A binder for this site on bacterial soluble pyridine nucleotide transhydrogenase faced a mixed chemical problem. The strands presented nonpolar side chains, which favor burial away from water, while the surrounding surface carried glutamates in one region and arginines in another. Covering the former meant also accommodating the latter.

Target sequence: MSESHDIKVIPYGIYSIPEVSMVGNTEEELATAGVPHVAGRALFREMARGHISGELHGLLKVVFHRDTHRLLGVHIIGQGATELIHIGQSVLTYGGTVEYFVHNVFNYPTMAECYRTAALDGLNRLHRQSPPPAVSRCEGPLTNHSRTHSLPQRKTC

Starting 67-residue minibinder: QLSPEEKKFLRAILENLRNSAVELYAAYEEAIAAGGEDDEEDDEEDEEFLDRIARLIEILGRRINYL

Modelled complex:
């Protein structure tokens, strides 16, 4: 068993106002390295726990690989960020994917549910980036166009 | 006193946190602009929170410069 000193799995945080905590990569680091990635986010006010506790200002962001869905980073700002980060740290440490957060059952109501919302947001953003299924379509912009001087079009799919 | 190597390591950590805070600022700004439905117009409170994040970014920058 080899020991890794991978700094990317060590979380960092500041306990001042507001708390901020992170583990893994930033989007800027991933872009510079040419790693395709997607980010998803959840506002604290979207959680029932945030309303119950009054912790309405904050955000949790997950960053994951576009193709493999492997978690690449977690970034949190708001009250409790330094405790909340450890759920993401665990998934990152063991090489999990964002689907863990979608399928896991979190206690209700907790701020940990931000992870599911952020993962779903990221997956929804990924679907919006995906090209449509390949279909053969010569012409057919039925909406929005009034075409009377049709031009020959090459088939492109 | 920290060694040059320890200062370099701490600087990298603080830079990561500062960069994270910059990205979080942008993400929060985008999310509230999308019209979160509970906005009870919290526009003033959201601006105050964004100002707190900006202040944090400045503090981290200053800490980096003193290393």
């Amino acid at each position: 068993m080899s020991e890794s000193h991978d700094i990317k799995v060590i979380p960092y945080g500041i306990y001042s106002i507001p708390e901020v905590s992170m583990v893994g990569n930033t989007e800027e680091e991933l872009a510079t390295a040419g790693v395709p990635h997607v980010a998803g986010r959840a506002l604290f006010r979207e959680m029932a726990r945030g309303h119950i506790s009054g912790e309405l200002h904050g955000l949790l962001k997950v960053v994951f690989h576009r193709d493999t869905h492997r978690l690449l980073g977690v970034h949190i700002i708001g009250q409790g960020a330094t405790e909340l980060i450890h759920i993401g740290q665990s998934v990152l440490t063991y090489g999990g994917t964002v689907e863990y957060f979608v399928h896991n059952v979190f206690n209700y109501p907790t701020m940990a549910e931000c992870y599911r919302t952020a993962a779903l947001d990221g997956l929804n953003r990924l679907h919006r980036q995906s090209p449509p299924p390949a279909v053969s379509r010569c012409e057919g912009p039925l909406t929005n166009h009034s075409r009377t001087h049709s031009l020959p079009q090459r088939k492109t799919c | 006193q920290l060694s040059p190597e320890e200062k370099k390591f701490l600087r990298a950590i603080l830079e990561n946190l500062r960069n994270s805070a910059v990205e979080l600022y942008a993400a929060y700004e985008e999310a509230i602009a999308a019209g979160g439905e509970d906005d009870e117009e919290d526009d003033e409170e959201d601006e105050e929170f964004l100002d707190r994040i900006a202040r944090l970014i400045e503090i981290l920058g200053r800490r980096i410069n003193y290393l």

All structures and outcomes were computed, with binding judged from modelled interfaces rather than measured.

The binder's first helix ran from target Ile7 and Tyr12, past Met22 and His75, to Leu43. Its second helix lay against target Ile14, Pro18, Val20 and His57. The starting design was the first lead, and every mutation was made in the binder.

## Candidate 1

D38Q/L56M was expected to leave affinity about the same. In helix 2, Leu56 had touched target Val20, and the longer methionine also reached Ile14, Pro18 and Ile77. Gln38, in a loop, only grazed target Arg45. The wider nonpolar contact brought no evident gain, and the starting design remained the current lead.

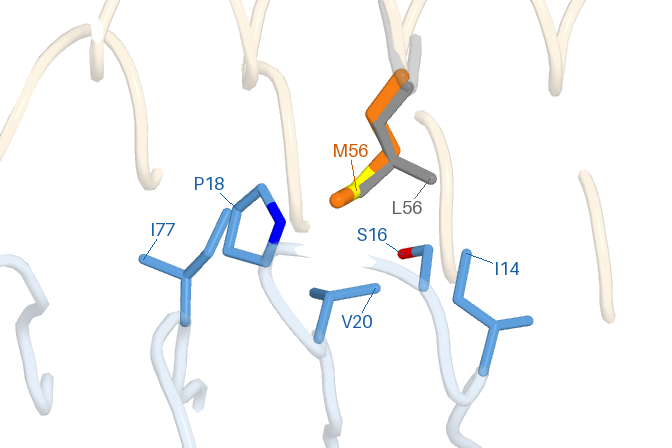
L56M beside target Ile14, Pro18, Val20 and Ile77, with the old side chain gray, the new one orange and target residues blue. Dashes in these pictures mark polar contacts in a single prediction; the discussion ignores those that don't recur across predictions.

## Candidate 2

N16F/S20V/E23D/F49H was expected to reduce affinity sharply. No reliable complex emerged, so only the former contacts offered clues. Binder Ser20 had hydrogen-bonded to target His75, which a valine side chain cannot do. Binder Glu23 had formed a salt bridge with target Lys61, and aspartate has a shorter reach. Any of the four mutations could have been responsible.

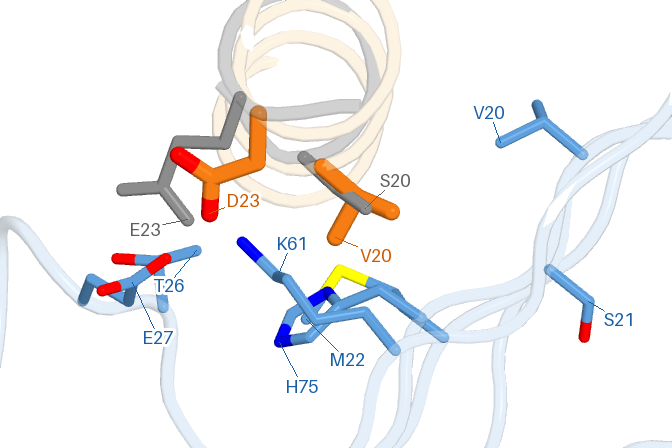
E23D and S20V laid onto the earlier pose, near target Met22, Glu27, Lys61 and His75.

## Candidate 3

A large loss of affinity was expected for S20T/E30K/E45P/I53Q. Its placement on the target was uncertain. Lysine reversed the charge of binder Glu30, which had paired with target Arg41 and Arg125. Proline risked disrupting helix 2, and glutamine put a polar group where Ile53 had met target Ile77. Threonine kept a hydroxyl at position 20, but its own effect could not be separated.

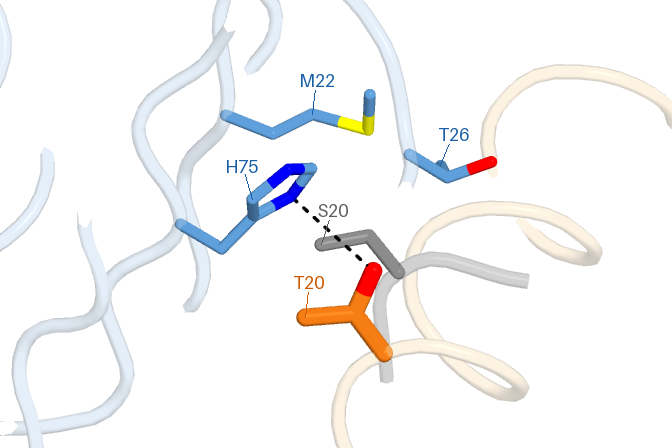
S20T near target Met22, Thr26 and His75.

## Candidate 4

E23Q/L56R was expected to reduce affinity. Binder Glu23 had sat close to the like charges of target Glu27 and Glu28, but it had also hydrogen-bonded to their backbone and paired with Lys61. Gln23 kept hydrogen bonds to Lys61 and the Glu27 backbone while losing the salt bridge. Arg56 left target Val20 for Ser16 and Pro18. The lost charge pair, the lost nonpolar contact or both may have outweighed any relief from repulsion.

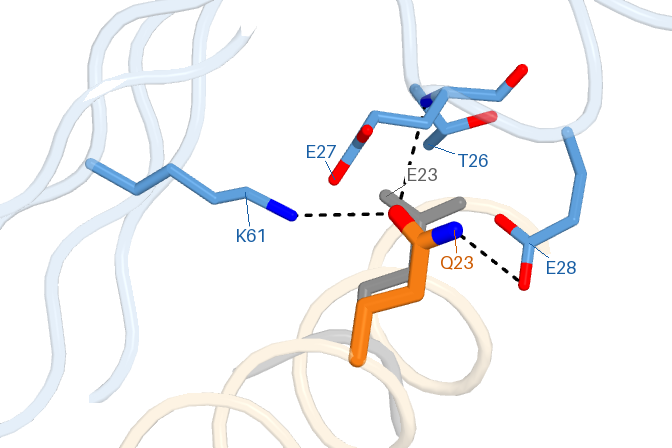
E23Q among target Thr26, Glu27, Glu28 and Lys61.

## Candidate 5

Y28N/A31R/D42Y/L60I also lowered the expected affinity. Binder Tyr28 had covered target Leu43, Gly58 and Leu59 and hydrogen-bonded to Arg45 and His57, whereas the small asparagine only brushed Arg45. Arg31 brought a positive charge close to that same arginine, and Ile60 scarcely reached target Ile14. Tyr42 made new contacts, including target His57, but the binder shifted and its Ser20 lost the bond to target His75.

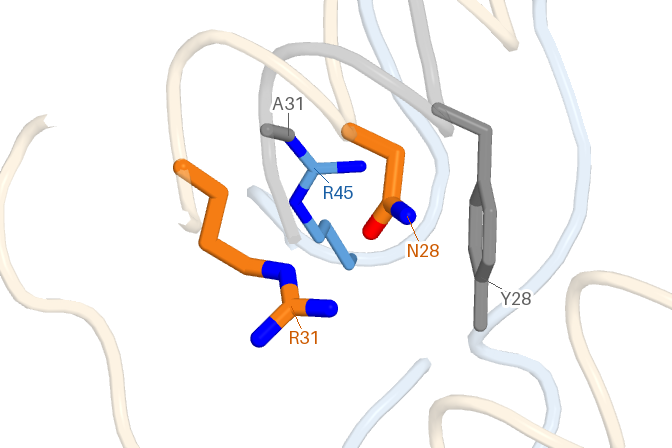
Y28N and A31R near target Arg45, with the old binder laid onto the new pose.

## Candidate 6

For E23H/Y28K, the expected reduction in affinity was severe. The binder could not be placed with confidence. Histidine removed the negative charge facing target Lys61, while lysine replaced an aromatic ring with a positive charge near target Arg45. Two extensively connected positions in helix 1 had changed together, so their contributions remained unresolved.

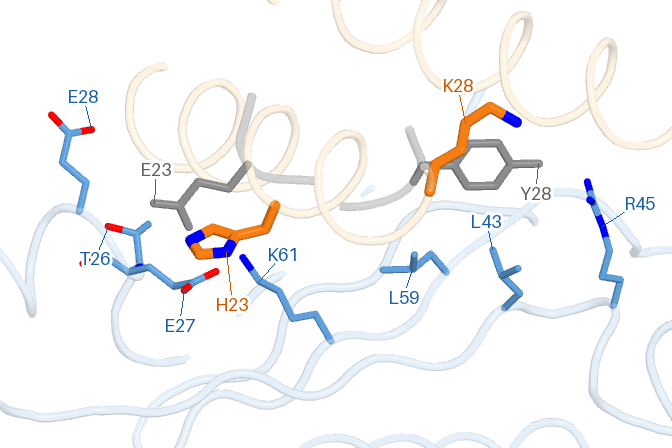
E23H and Y28K laid onto the earlier pose, near target Glu27, Leu43, Arg45, Leu59 and Lys61.

## Candidate 7

N16I/N19E/A27V/D46E was expected to reduce affinity greatly. Binder Glu19 gained a salt bridge with target Lys61 but approached the negative Glu27. Ile16 spread across target Met22, Thr26 and His75, Val27 met Leu43 instead of Leu59, and Glu46 retained the pairing with target Arg45. The binder moved, separating its Ser20 from target Met22 and His75. The new contacts apparently did not compensate for those displaced.

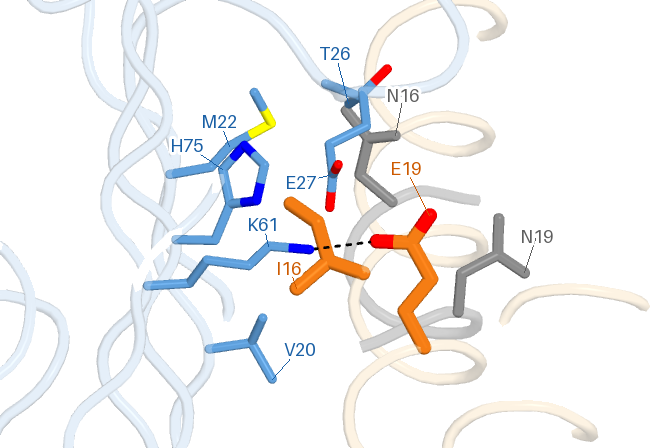
N16I and N19E near target Met22, Thr26, Glu27, Lys61 and His75, with the old binder laid onto the new pose.

## Candidate 8

Much lower affinity was expected from L17Y/E23Q/A31K/E45S. This time binder Gln23 made only marginal contact with target Glu27, Glu28 and Lys61. Tyr17 kept target Met22 but exchanged Tyr12 for Val20, and Ser45 lost the hydrogen bond to target His57. Lys31 gained a salt bridge with target Glu46, which seemingly could not offset the weakened polar network.

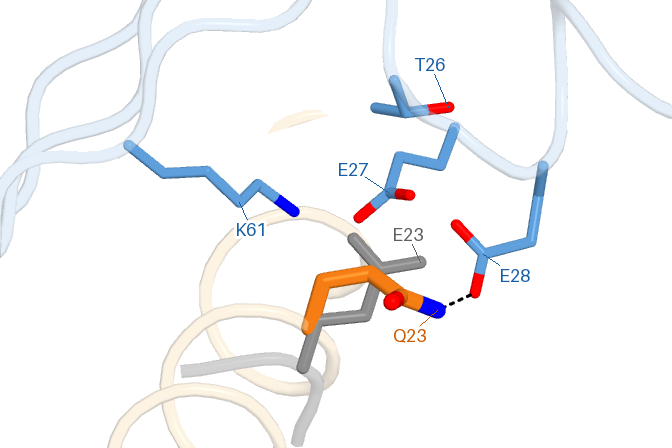
E23Q beside target Thr26, Glu27, Glu28 and Lys61.

## Candidate 9

I13L/E23P/E30A/L56Q was expected to reduce affinity. Binder Leu13 preserved the contact with target Tyr12, but Pro23 gave up the glutamate's polar interactions and may have strained helix 1. Ala30 could not pair with target Arg41 or Arg125. Gln56 hydrogen-bonded to target Ser16 and the Ile17 backbone, leaving Val20 as arginine had. Such bonds may yield little when they merely replace bonds to water.

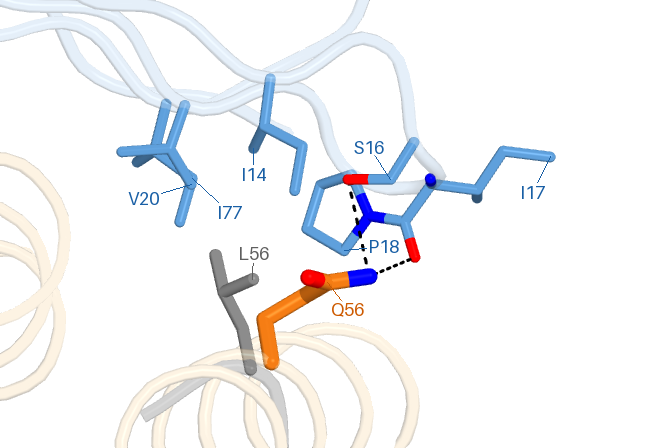
L56Q near target Ser16, Ile17, Pro18 and Val20.

## Candidate 10

With F9Y/L24I/E45D/F49R, expected affinity fell steeply. No dependable binding arrangement was found. Binder Leu24 had rested against target His75, Ile76 and Ile77, and isoleucine branches closer to the backbone, altering the shape presented there. Arginine put a charge where Phe49 had covered target Pro18, His57 and Gly58. Either was a plausible liability, though neither was tested alone.

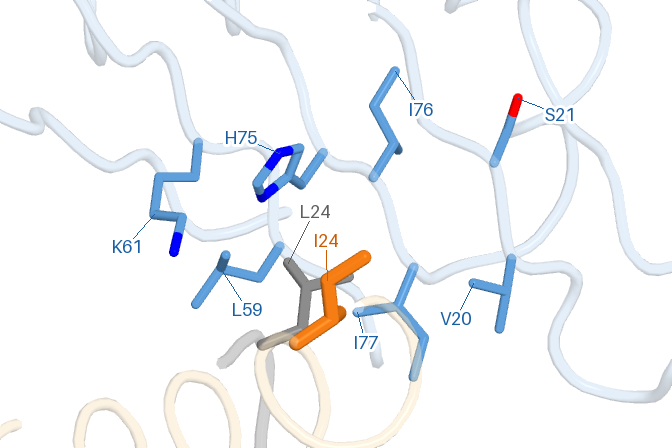
L24I near target Leu59, His75, Ile76 and Ile77.

## Candidate 11

I13M/N19R was expected to enhance affinity. Binder Asn19 had only skimmed target Thr26 and Glu28, whereas the long, positive arginine formed a salt bridge with Glu29. Met13 maintained the contact with target Tyr12, and binder Asn16 and Leu17 gained contacts with Tyr12 and Gly13, respectively. Charge complementarity, closer packing or both could explain the gain. This candidate became the current lead.

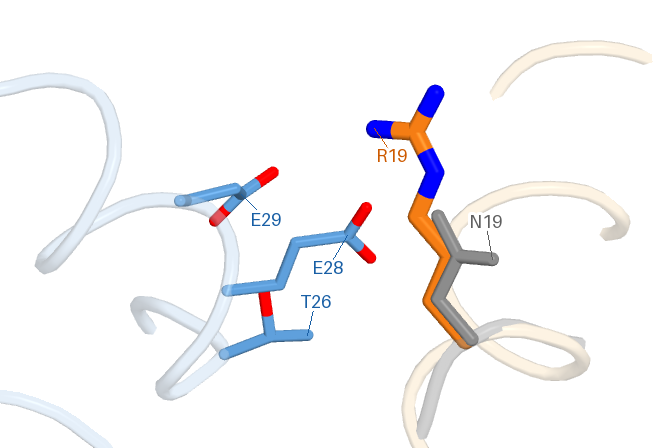
N19R beside target Thr26, Glu28 and Glu29.

## Candidate 12

Against the new lead, N16D/L24K/F49Y/L56E was expected to reduce affinity drastically. The model gave no trustworthy complex. Lys24 and Glu56 introduced charges where leucines had met target Ile76, Ile77 and Val20, and burying an unpaired charge is costly. Asp16 added negative charge near the target's acidic region. These were likely penalties, but no reliable structure could confirm them.

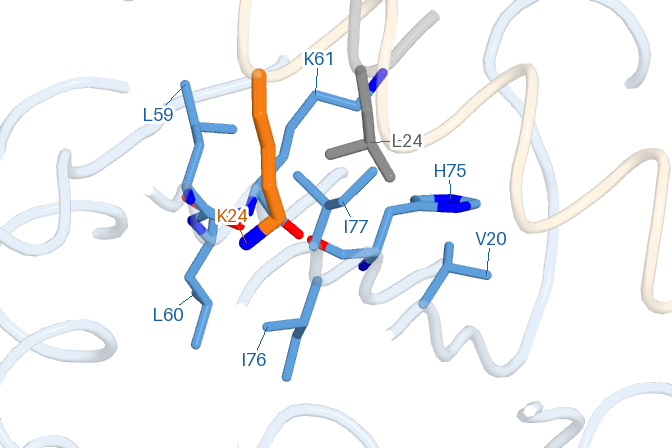
L24K laid onto the earlier pose, near target Lys61, His75, Ile76 and Ile77.

## Candidate 13

L17E/L24I/R52Q/I53A likewise brought a large expected loss of affinity. In the current lead, binder Leu17 lay among target Tyr12, Gly13, Ile14, Val20 and Ser21. Glutamate bonded to the Ser21 backbone but probably paid heavily for placing its charge in that largely nonpolar setting. Ala53 nearly lost touch with target Ile77. Ile24 retained leucine's partners and added target Leu59, so its contacts did not explain the decline.

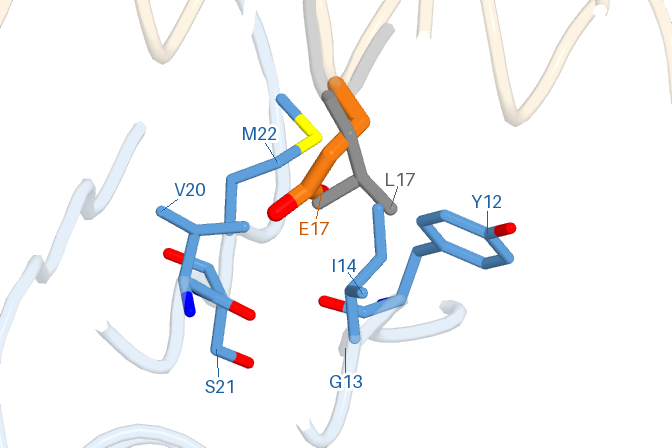
L17E among target Tyr12, Ile14, Val20 and Ser21.

## Candidate 14

L24F/D46W was expected to reduce affinity substantially. The binder's position could not be established. Phenylalanine preserved nonpolar character at position 24 but may have been too bulky for the space beside target His75, Ile76 and Ile77. Tryptophan also removed the charge with which binder Asp46 had paired with target Arg45.

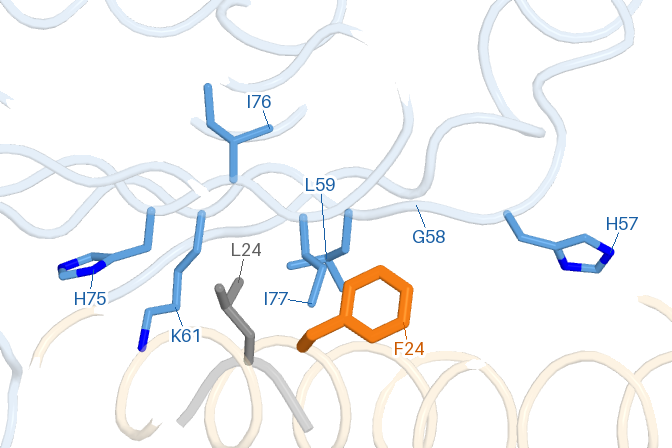
L24F laid onto the earlier pose, near target Leu59, His75, Ile76 and Ile77.

## Candidate 15

Little change in affinity was expected from E15R/R19Q/A33E/L56V. Binder positions 15 and 33 stayed clear of the target, and Val56 made only light contacts around target Val20. Gln19 lost the salt bridge but lay against target Thr26 and Glu28, while binder Asn16 picked up a hydrogen bond to target Glu29. The bridge from Arg19 therefore appeared dispensable in this combination. The current lead was retained.

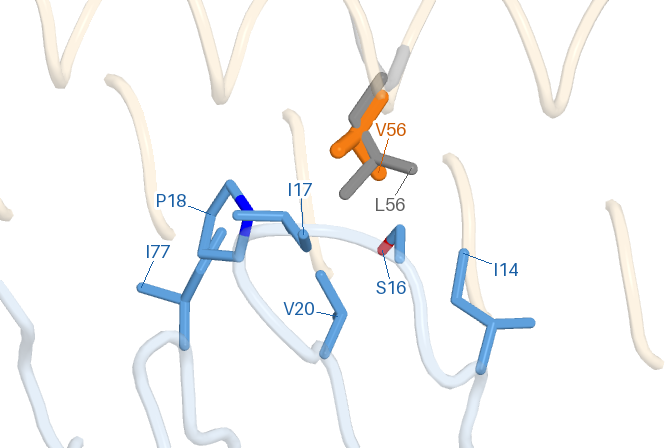
L56V near target Ile14, Ser16, Pro18 and Val20.

## Candidate 16

L10E/N16R/A34E/L56V was expected to enhance affinity. Binder Arg16 kept the contact with target Met22, reached Ile7, hydrogen-bonded to the Gly24 backbone and paired with Glu29. Two previously unengaged positions joined in: Glu10 hydrogen-bonded to target Tyr12, and Glu34 bridged target Arg41 and Arg125 as binder Glu30 lost its pairing with Arg125. Val56 sat against target Ser16, Pro18 and Val20. Better charge matching was a plausible explanation, although no single mutation could be credited. All four were carried forward.

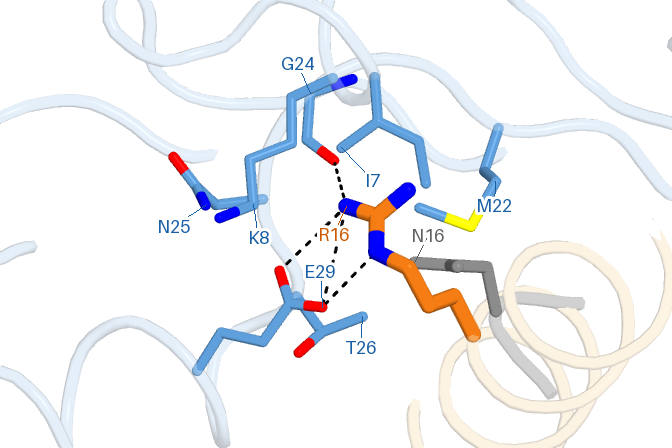
N16R near target Ile7, Met22, Gly24 and Glu29.

## The final design

Candidate 16 was the best overall, differing from the start by L10E/I13M/N16R/N19R/A34E/L56V. Its interface was modelled with confidence and its expected affinity exceeded that of the starting design. With binder Arg16 engaging target Glu29, Arg19 now paired with target Glu28.

Final sequence: QLSPEEKKFERAMLERLRRSAVELYAAYEEAIAEGGEDDEEDDEEDEEFLDRIARVIEILGRRINYL

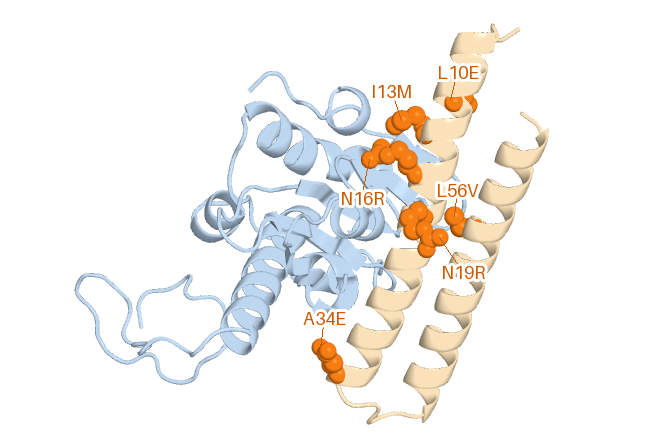
The final complex, with the target pale blue, the binder pale orange and side chains differing from the start shown as orange spheres.

## What the target wants from a binder

Because mutations always came in groups, these preferences were inferences. The predictions favored a nonpolar center: binder Leu17 beside target Tyr12 and Val20, Leu24 and Ile53 against Ile77, Tyr28 over Leu43 and Leu59, and Phe49 against Pro18 and His57. Position 56 tolerated leucine, methionine or valine beside target Val20.

Around that center, the predictions favored keeping binder Ser20 bonded to target His75 and Glu23 paired with Lys61, despite the acids nearby. Arginines at binder positions 16 and 19 suited target Glu29 and Glu28, although glutamine was tolerated at 19. Binder Glu34 and Asp46 complemented target Arg41, Arg125 and Arg45, while Glu10 and Met13 engaged Tyr12.

The predictions argued against charged or polar side chains at positions 17, 24, 53 and 56, acids at 16 and 19, and positive charges at 28, 30 and 31. Every candidate that replaced Ser20, Glu23, Leu24, Tyr28 or Phe49 had lower expected affinity, even when the replacement looked conservative.